How does a small protein grip a surface where greasy and charged groups lie side by side? It has to cover the hydrocarbon without stranding a charge away from water. Here the surface belongs to a GPN-loop GTPase from Spirurina, and the binder is a 63-residue minibinder.

Target sequence, possibly a single domain: MVVVRPPSKLQESIYSYVKYLDEIIGFFVVEDHIMQTESSLVTAAYKDQLWEMALHQVTTTMNSHFGGCLDVEMMLKMKKVILLFALTMKSYGFGIGSLYTLLQNFRDQYNEILMREYCAQFERDLENDNYTPITANDEKEFKAVVTQFPFYKRGMDQVIH

Starting binder: MSSPFSVFSVEFVKFRAKRLLKIAKTEEGKELFRSLLKTLEENPSDESIRYAIRKSYEYVKSQ

Predicted starting complex, target first:
Amino acid sequence: MVVVRPPSKLQESIYSYVKYLDEIIGFFVVEDHIMQTESSLVTAAYKDQLWEMALHQVTTTMNSHFGGCLDVEMMLKMKKVILLFALTMKSYGFGIGSLYTLLQNFRDQYNEILMREYCAQFERDLENDNYTPITANDEKEFKAVVTQFPFYKRGMDQVIH
Amino acid sequence: MSSPFSVFSVEFVKFRAKRLLKIAKTEEGKELFRSLLKTLEENPSDESIRYAIRKSYEYVKSQ
């Protein structure tokens, strides 16, 4: 059983995911209100069961749609959206442990993509910086250039050799 | 193709509106949910279902 229909993966807009999560918030705010007003109509056990099902759908959808995403900007936007969703549901008293796990995974994925892009950019900049003609002394000239960078480490010096 | 079952079924949304009617404290709230139920019974559609869901949320948020 599905609490709210997740967006199609063919959707290219973050707004469909925001709408999906907003509809889930609205659904559970109403259920919580009914429970708080008349607990015989919505029990805590019923509400908790529905919430666990919604959490499973949300985490499954997000992992499926973004688990292999290489778009740093999209990953950052989705992390912010999921965080806002988690904090909103926490404020209504819902358990958010699996959302924290999802956010950690998204953060780790985002950082890995960013690091790989930095490394690739740096390598391309070195290749395109053709100040010096190629000579038999390329190793010595490379060391002189690399040591001018403020973040150069001596360990990289040894690897290049 | 239709994905997993949705809580947006006409039957579920009508059931929720009946519960909200039962707990509404103002005549304005009761009239809202009577109107939503009438629409859902006479003209069930994706639009009327989503409208009922949105109005139910707005009502609850205003309480």

All structures and binding outcomes here come from calculation, and none from experiment. The binder's first and third helices face a helical stretch of the target that includes F27, V30, E31 and I34. Each step mutates the parent sequence, meaning the best binder so far, and is judged against it.

What does L20D, an aspartate in the first helix, do?

Prediction: Computed binding goes down sharply. L20 rests against target V30 and I34, whereas the variant has no reliable placement on the target. Burying a carboxylate among hydrocarbons probably costs too much. The parent stays.

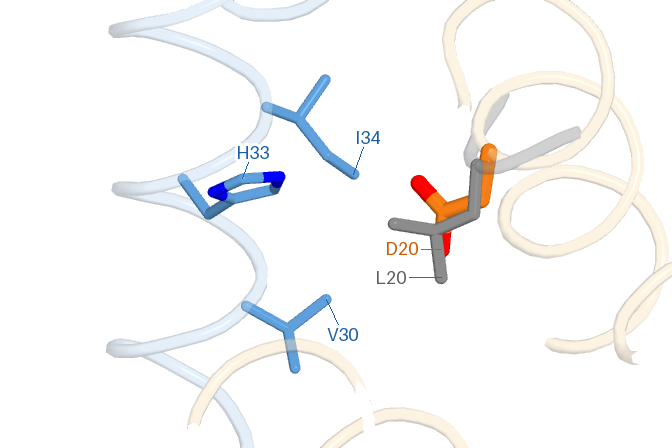
L20D laid onto the parent's pose near target V30, H33 and I34, with the old side chain gray, the new one orange and target residues blue. Each close-up shows one of several predicted models, with close polar atoms joined by dashes; the text goes by what most predictions agree on, which may be fewer bonds.

What if F12L swaps a ring for a branched chain earlier in that helix?

Prediction: Predicted affinity rises greatly. F12 touches target F27, and leucine reaches both F27 and L50. The binder shifts, bringing its R16 to target I34, its I49 to target M1 and its D46 into a salt bridge with target R5. The smaller side chain may allow better seating. F12L enters the parent sequence.

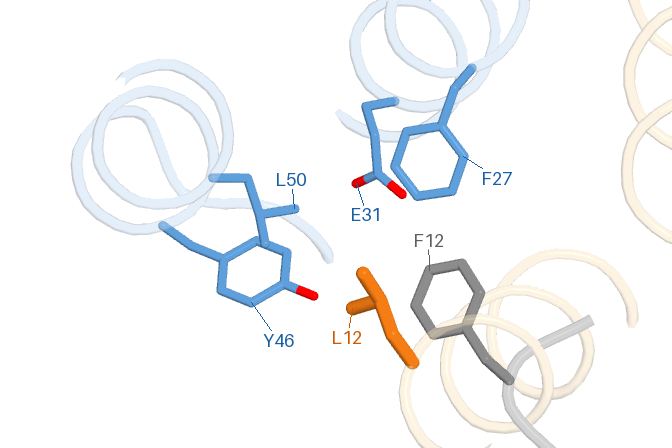
F12L with target F27, E31, Y46 and L50.

How does R16Y/R50N/I53K, spanning both helices, compare?

Prediction: It ranks about level, in a different pose. Y16 keeps arginine's hydrogen bond to the target F27 backbone and trades the salt bridge with target E31 for a hydrogen bond. Binder positions 50 and 53 let go of target V3, E23 and F27. Gains and losses may cancel, and the parent is kept.

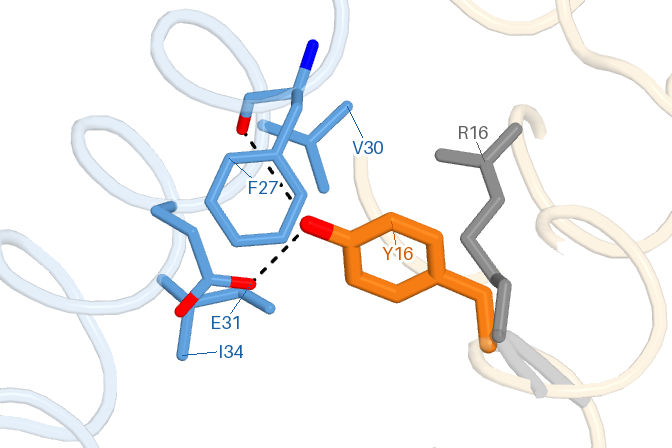
R16Y, with the old binder laid onto the new pose, beside target F27, V30, E31 and I34.

What comes of R19V, also in the first helix?

Prediction: The calculation disfavors it. R19 forms a salt bridge with target E31, hydrogen-bonds to the L41 backbone and lies along I34, L41 and V42. Valine retains only the I34 and L41 contacts, suggesting that arginine's reach and polar tip matter. Arginine remains.

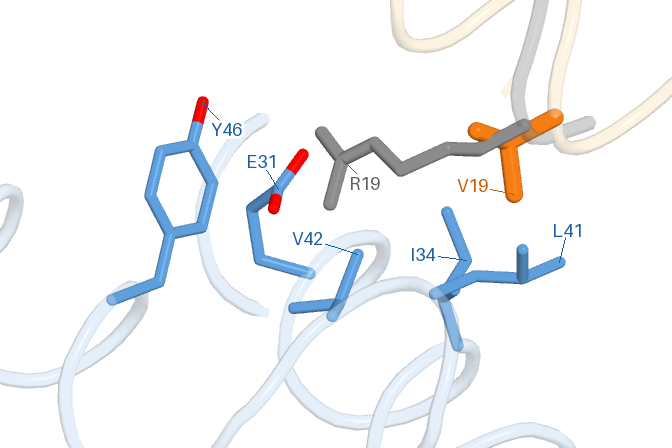
R19V with target E31, I34, L41, V42 and Y46.

How does L12A/R16L/L20Q fare along the same helical face?

Prediction: It underperforms in silico. A12 no longer reaches target L50, L16 cannot make arginine's polar bonds to target F27 and E31, and Q20 sets an amide against target V30 and I34. Any of these could contribute, and none is carried forward.

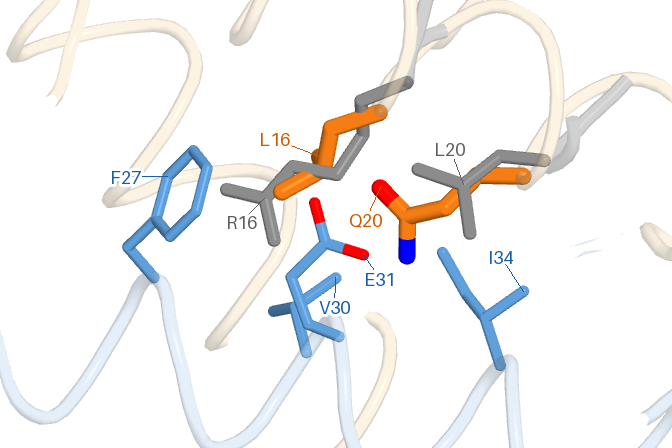
R16L and L20Q with target F27, V30, E31 and I34.

And K22M/I23N/Q63T, at the end of the first helix and the binder's tail?

Prediction: This variant ranks far worse, with no dependable pose. In the parent, K22 leans on target L41, I23 covers target I34 and T37, and Q63 grazes target H33. Losing the hydrophobic I23 is a plausible cause, though it is not tested alone. The parent stands.

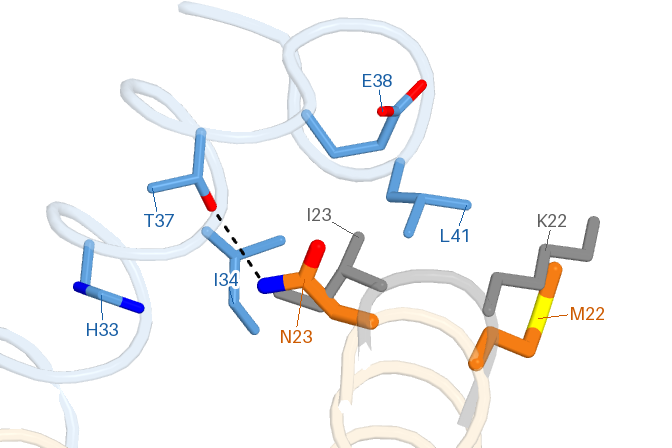
I23N and K22M with target H33, I34, T37, E38 and L41.

What happens in the third helix with R50G/Y57A/V60I?

Prediction: Predicted affinity falls. Glycine gives up the salt bridge with target E23 and the contact with V3. A57 still meets target G26 but leaves V29 and V30, while I60 has the same partners as valine. The two truncations are the likelier culprits, and the set is dropped.

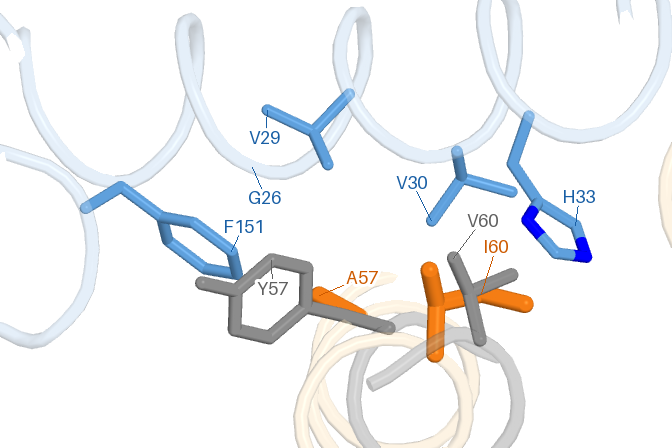
Y57A and V60I with target G26, V29, V30, H33 and F151.

What does a histidine do in L20H?

Prediction: It is strongly disfavored by the calculation, which finds no convincing complex. Histidine is largely uncharged, so charge is probably not the only issue here: a flat polar ring seems a poor match for target V30 and I34. Leucine stays.

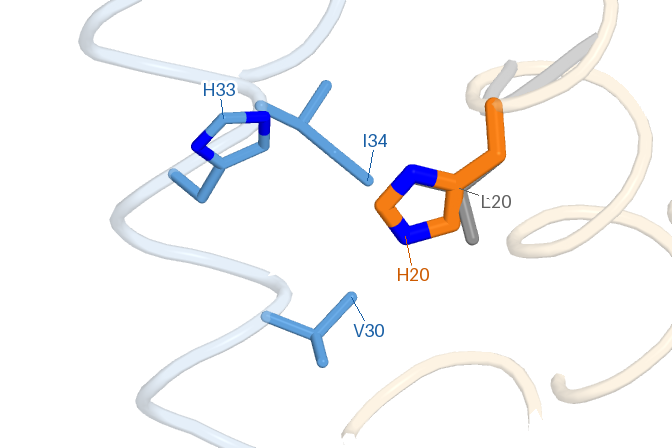
L20H laid onto the parent's pose near target V30, H33 and I34.

What about L20I, which exchanges leucine for its isomer?

Prediction: Computed binding goes down. Isoleucine holds target I34 but loses V30, and binder I53 parts from target F27. Branching closer to the backbone apparently changes the fit, so shape counts alongside greasiness. The parent is unchanged.

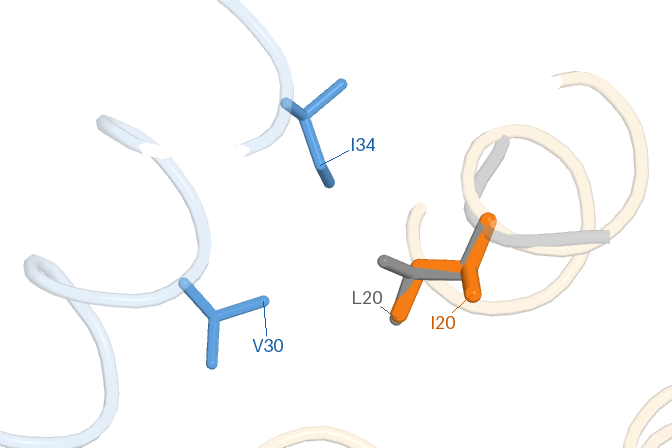
L20I with target V30 and I34.

How does F15Y/D46E/I53Q, again spanning both helices, perform?

Prediction: It outperforms the parent in silico. Y15 meets target Y46 as phenylalanine did, binder E46 preserves the salt bridge with target R5, and Q53 keeps target V3 while leaving F27. These contacts do not explain the gain, and no single mutation can be credited. All three join the parent sequence.

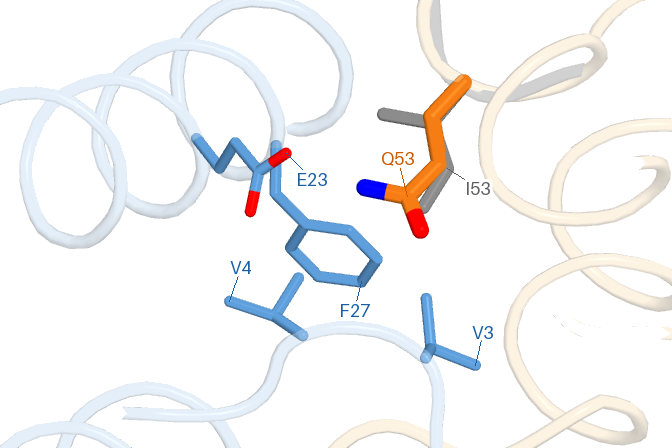
I53Q with target V3, V4, E23 and F27.

What is the effect of P4T in the binder's opening loop?

Prediction: The ranking hardly moves. Neither proline nor threonine makes lasting contact with the target, which probably explains the indifference. Proline is retained.

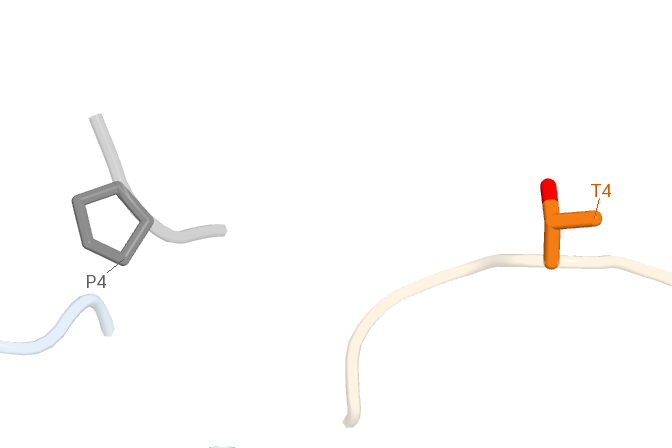
P4T, with the old binder laid onto the new pose and no target residue close enough to draw.

What follows from R16W in the first helix?

Prediction: Predicted affinity falls steeply, and no trustworthy pose emerges. In the current parent, R16 lies against target F27 and V30 and hydrogen-bonds to the F27 backbone. Tryptophan's rigid double ring may not fit there. Tyrosine was tolerated, but with other mutations and in another pose. The mutation is discarded.

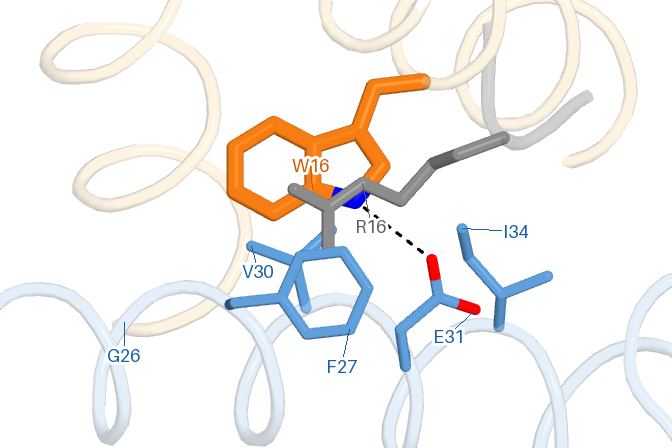
R16W with target G26, F27, V30, E31 and I34.

And tryptophan in the opening loop, as S9W?

Prediction: Computed binding is about the same. Serine only brushes target M1 and V3, while tryptophan spreads along M1 through V4. The pose shifts, however, and binder I49 loses target M1. More contact with this possibly mobile end need not pay, and serine stays.

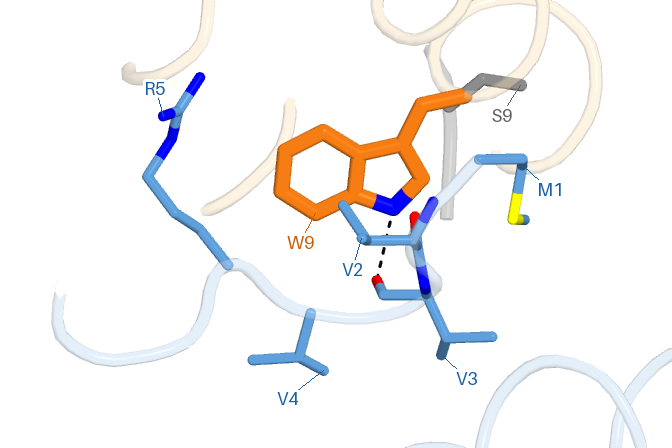
S9W with target M1, V2, V3, V4 and R5.

What does V60A change late in the third helix?

Prediction: The calculation shows no real preference. Alanine still touches target V30 and H33, and binder R19 gains hydrogen bonds to target Y46 and the L41 backbone. Valine's extra methyl groups seem dispensable, but the parent is not displaced.

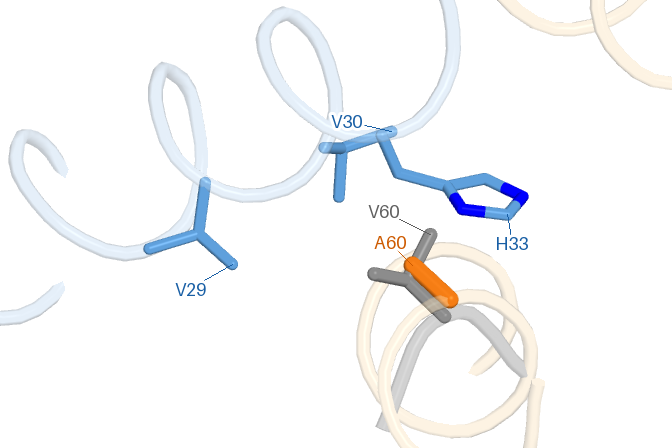
V60A with target V29, V30 and H33.

How does F5Y, adding a hydroxyl in the opening loop, turn out?

Prediction: It ranks alongside the parent. Phenylalanine skims target Q57, and the tyrosine variant makes a backbone hydrogen bond with it, while binder S56 loses target V30. A bond at the rim may be worth little when water competes. Phenylalanine is kept.

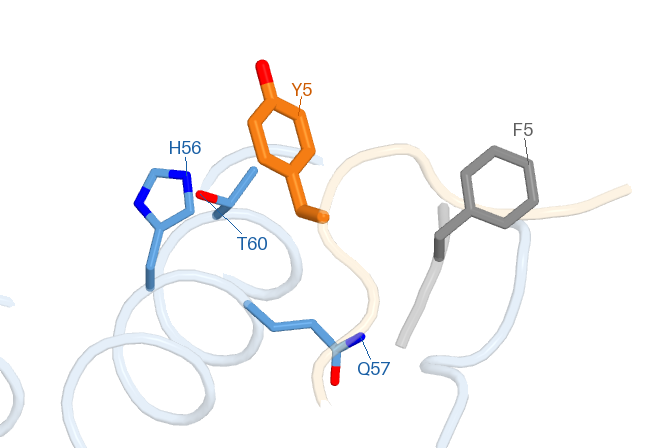
F5Y, with the old binder laid onto the new pose, near target H56, Q57 and T60.

What happens when R16Q puts an amide in the first helix?

Prediction: Computed binding goes up. Glutamine preserves the contacts with target F27 and V30, including the backbone hydrogen bond, and adds a hydrogen bond to E31, with which this parent's R16 has no salt bridge. Binder F8 also reaches target I24, although binder S56 and Y57 leave V30. A compact polar group seems to suit this partly greasy spot. R16Q is carried forward.

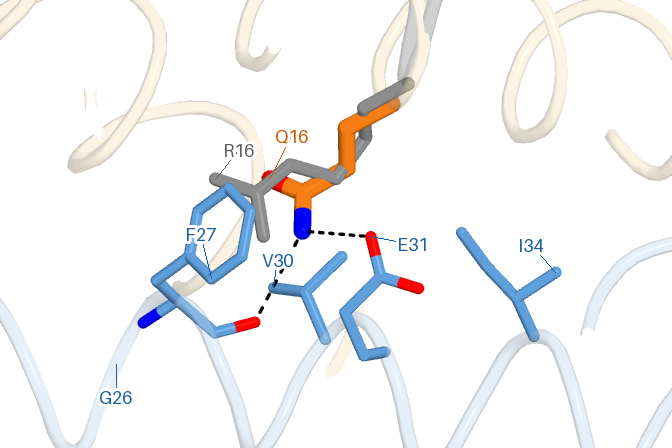
R16Q with target G26, F27, V30, E31 and I34.

The best design combines F12L, F15Y, R16Q, D46E and I53Q. It ranks far better than the start, and its interface is predicted with confidence.

Final binder: MSSPFSVFSVELVKYQAKRLLKIAKTEEGKELFRSLLKTLEENPSEESIRYAQRKSYEYVKSQ

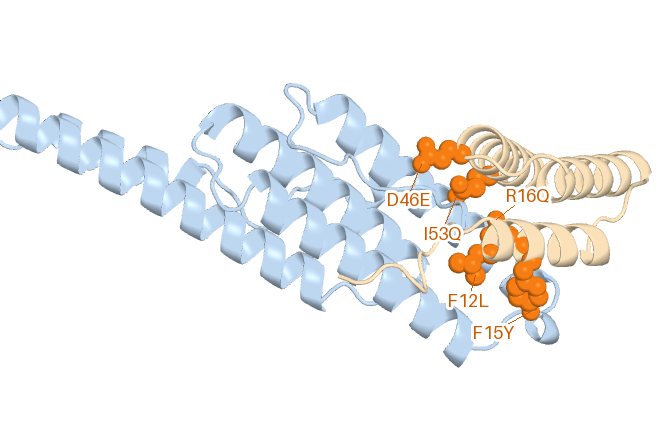
The whole final complex, with the target pale blue, the binder pale orange and side chains that differ from the start as orange spheres.

What does this target want from a binder? The predictions favor a well-fitted hydrophobic face on the first helix: leucine at binder position 12 toward target L50, leucine at 20 over target V30 and I34, and probably isoleucine at 23 against target I34 and T37. Beside it, they favor polar groups that reach target E31 and nearby backbone, with glutamine at 16 and arginine at 19.

In the final model, binder F8 covers target V4, I24 and F27, and binder Y15 meets target Y46. The third helix lays Y57 over target G26 and V29, while its R50 and R54 pair with target E23 and D22, though these contacts are not tested singly. Binder positions 4, 5, 9 and 60 tolerate the changes tried. The predictions argue against aspartate, histidine or even isoleucine at 20, tryptophan at 16, a return to phenylalanine at 12, and a short nonpolar side chain at 19.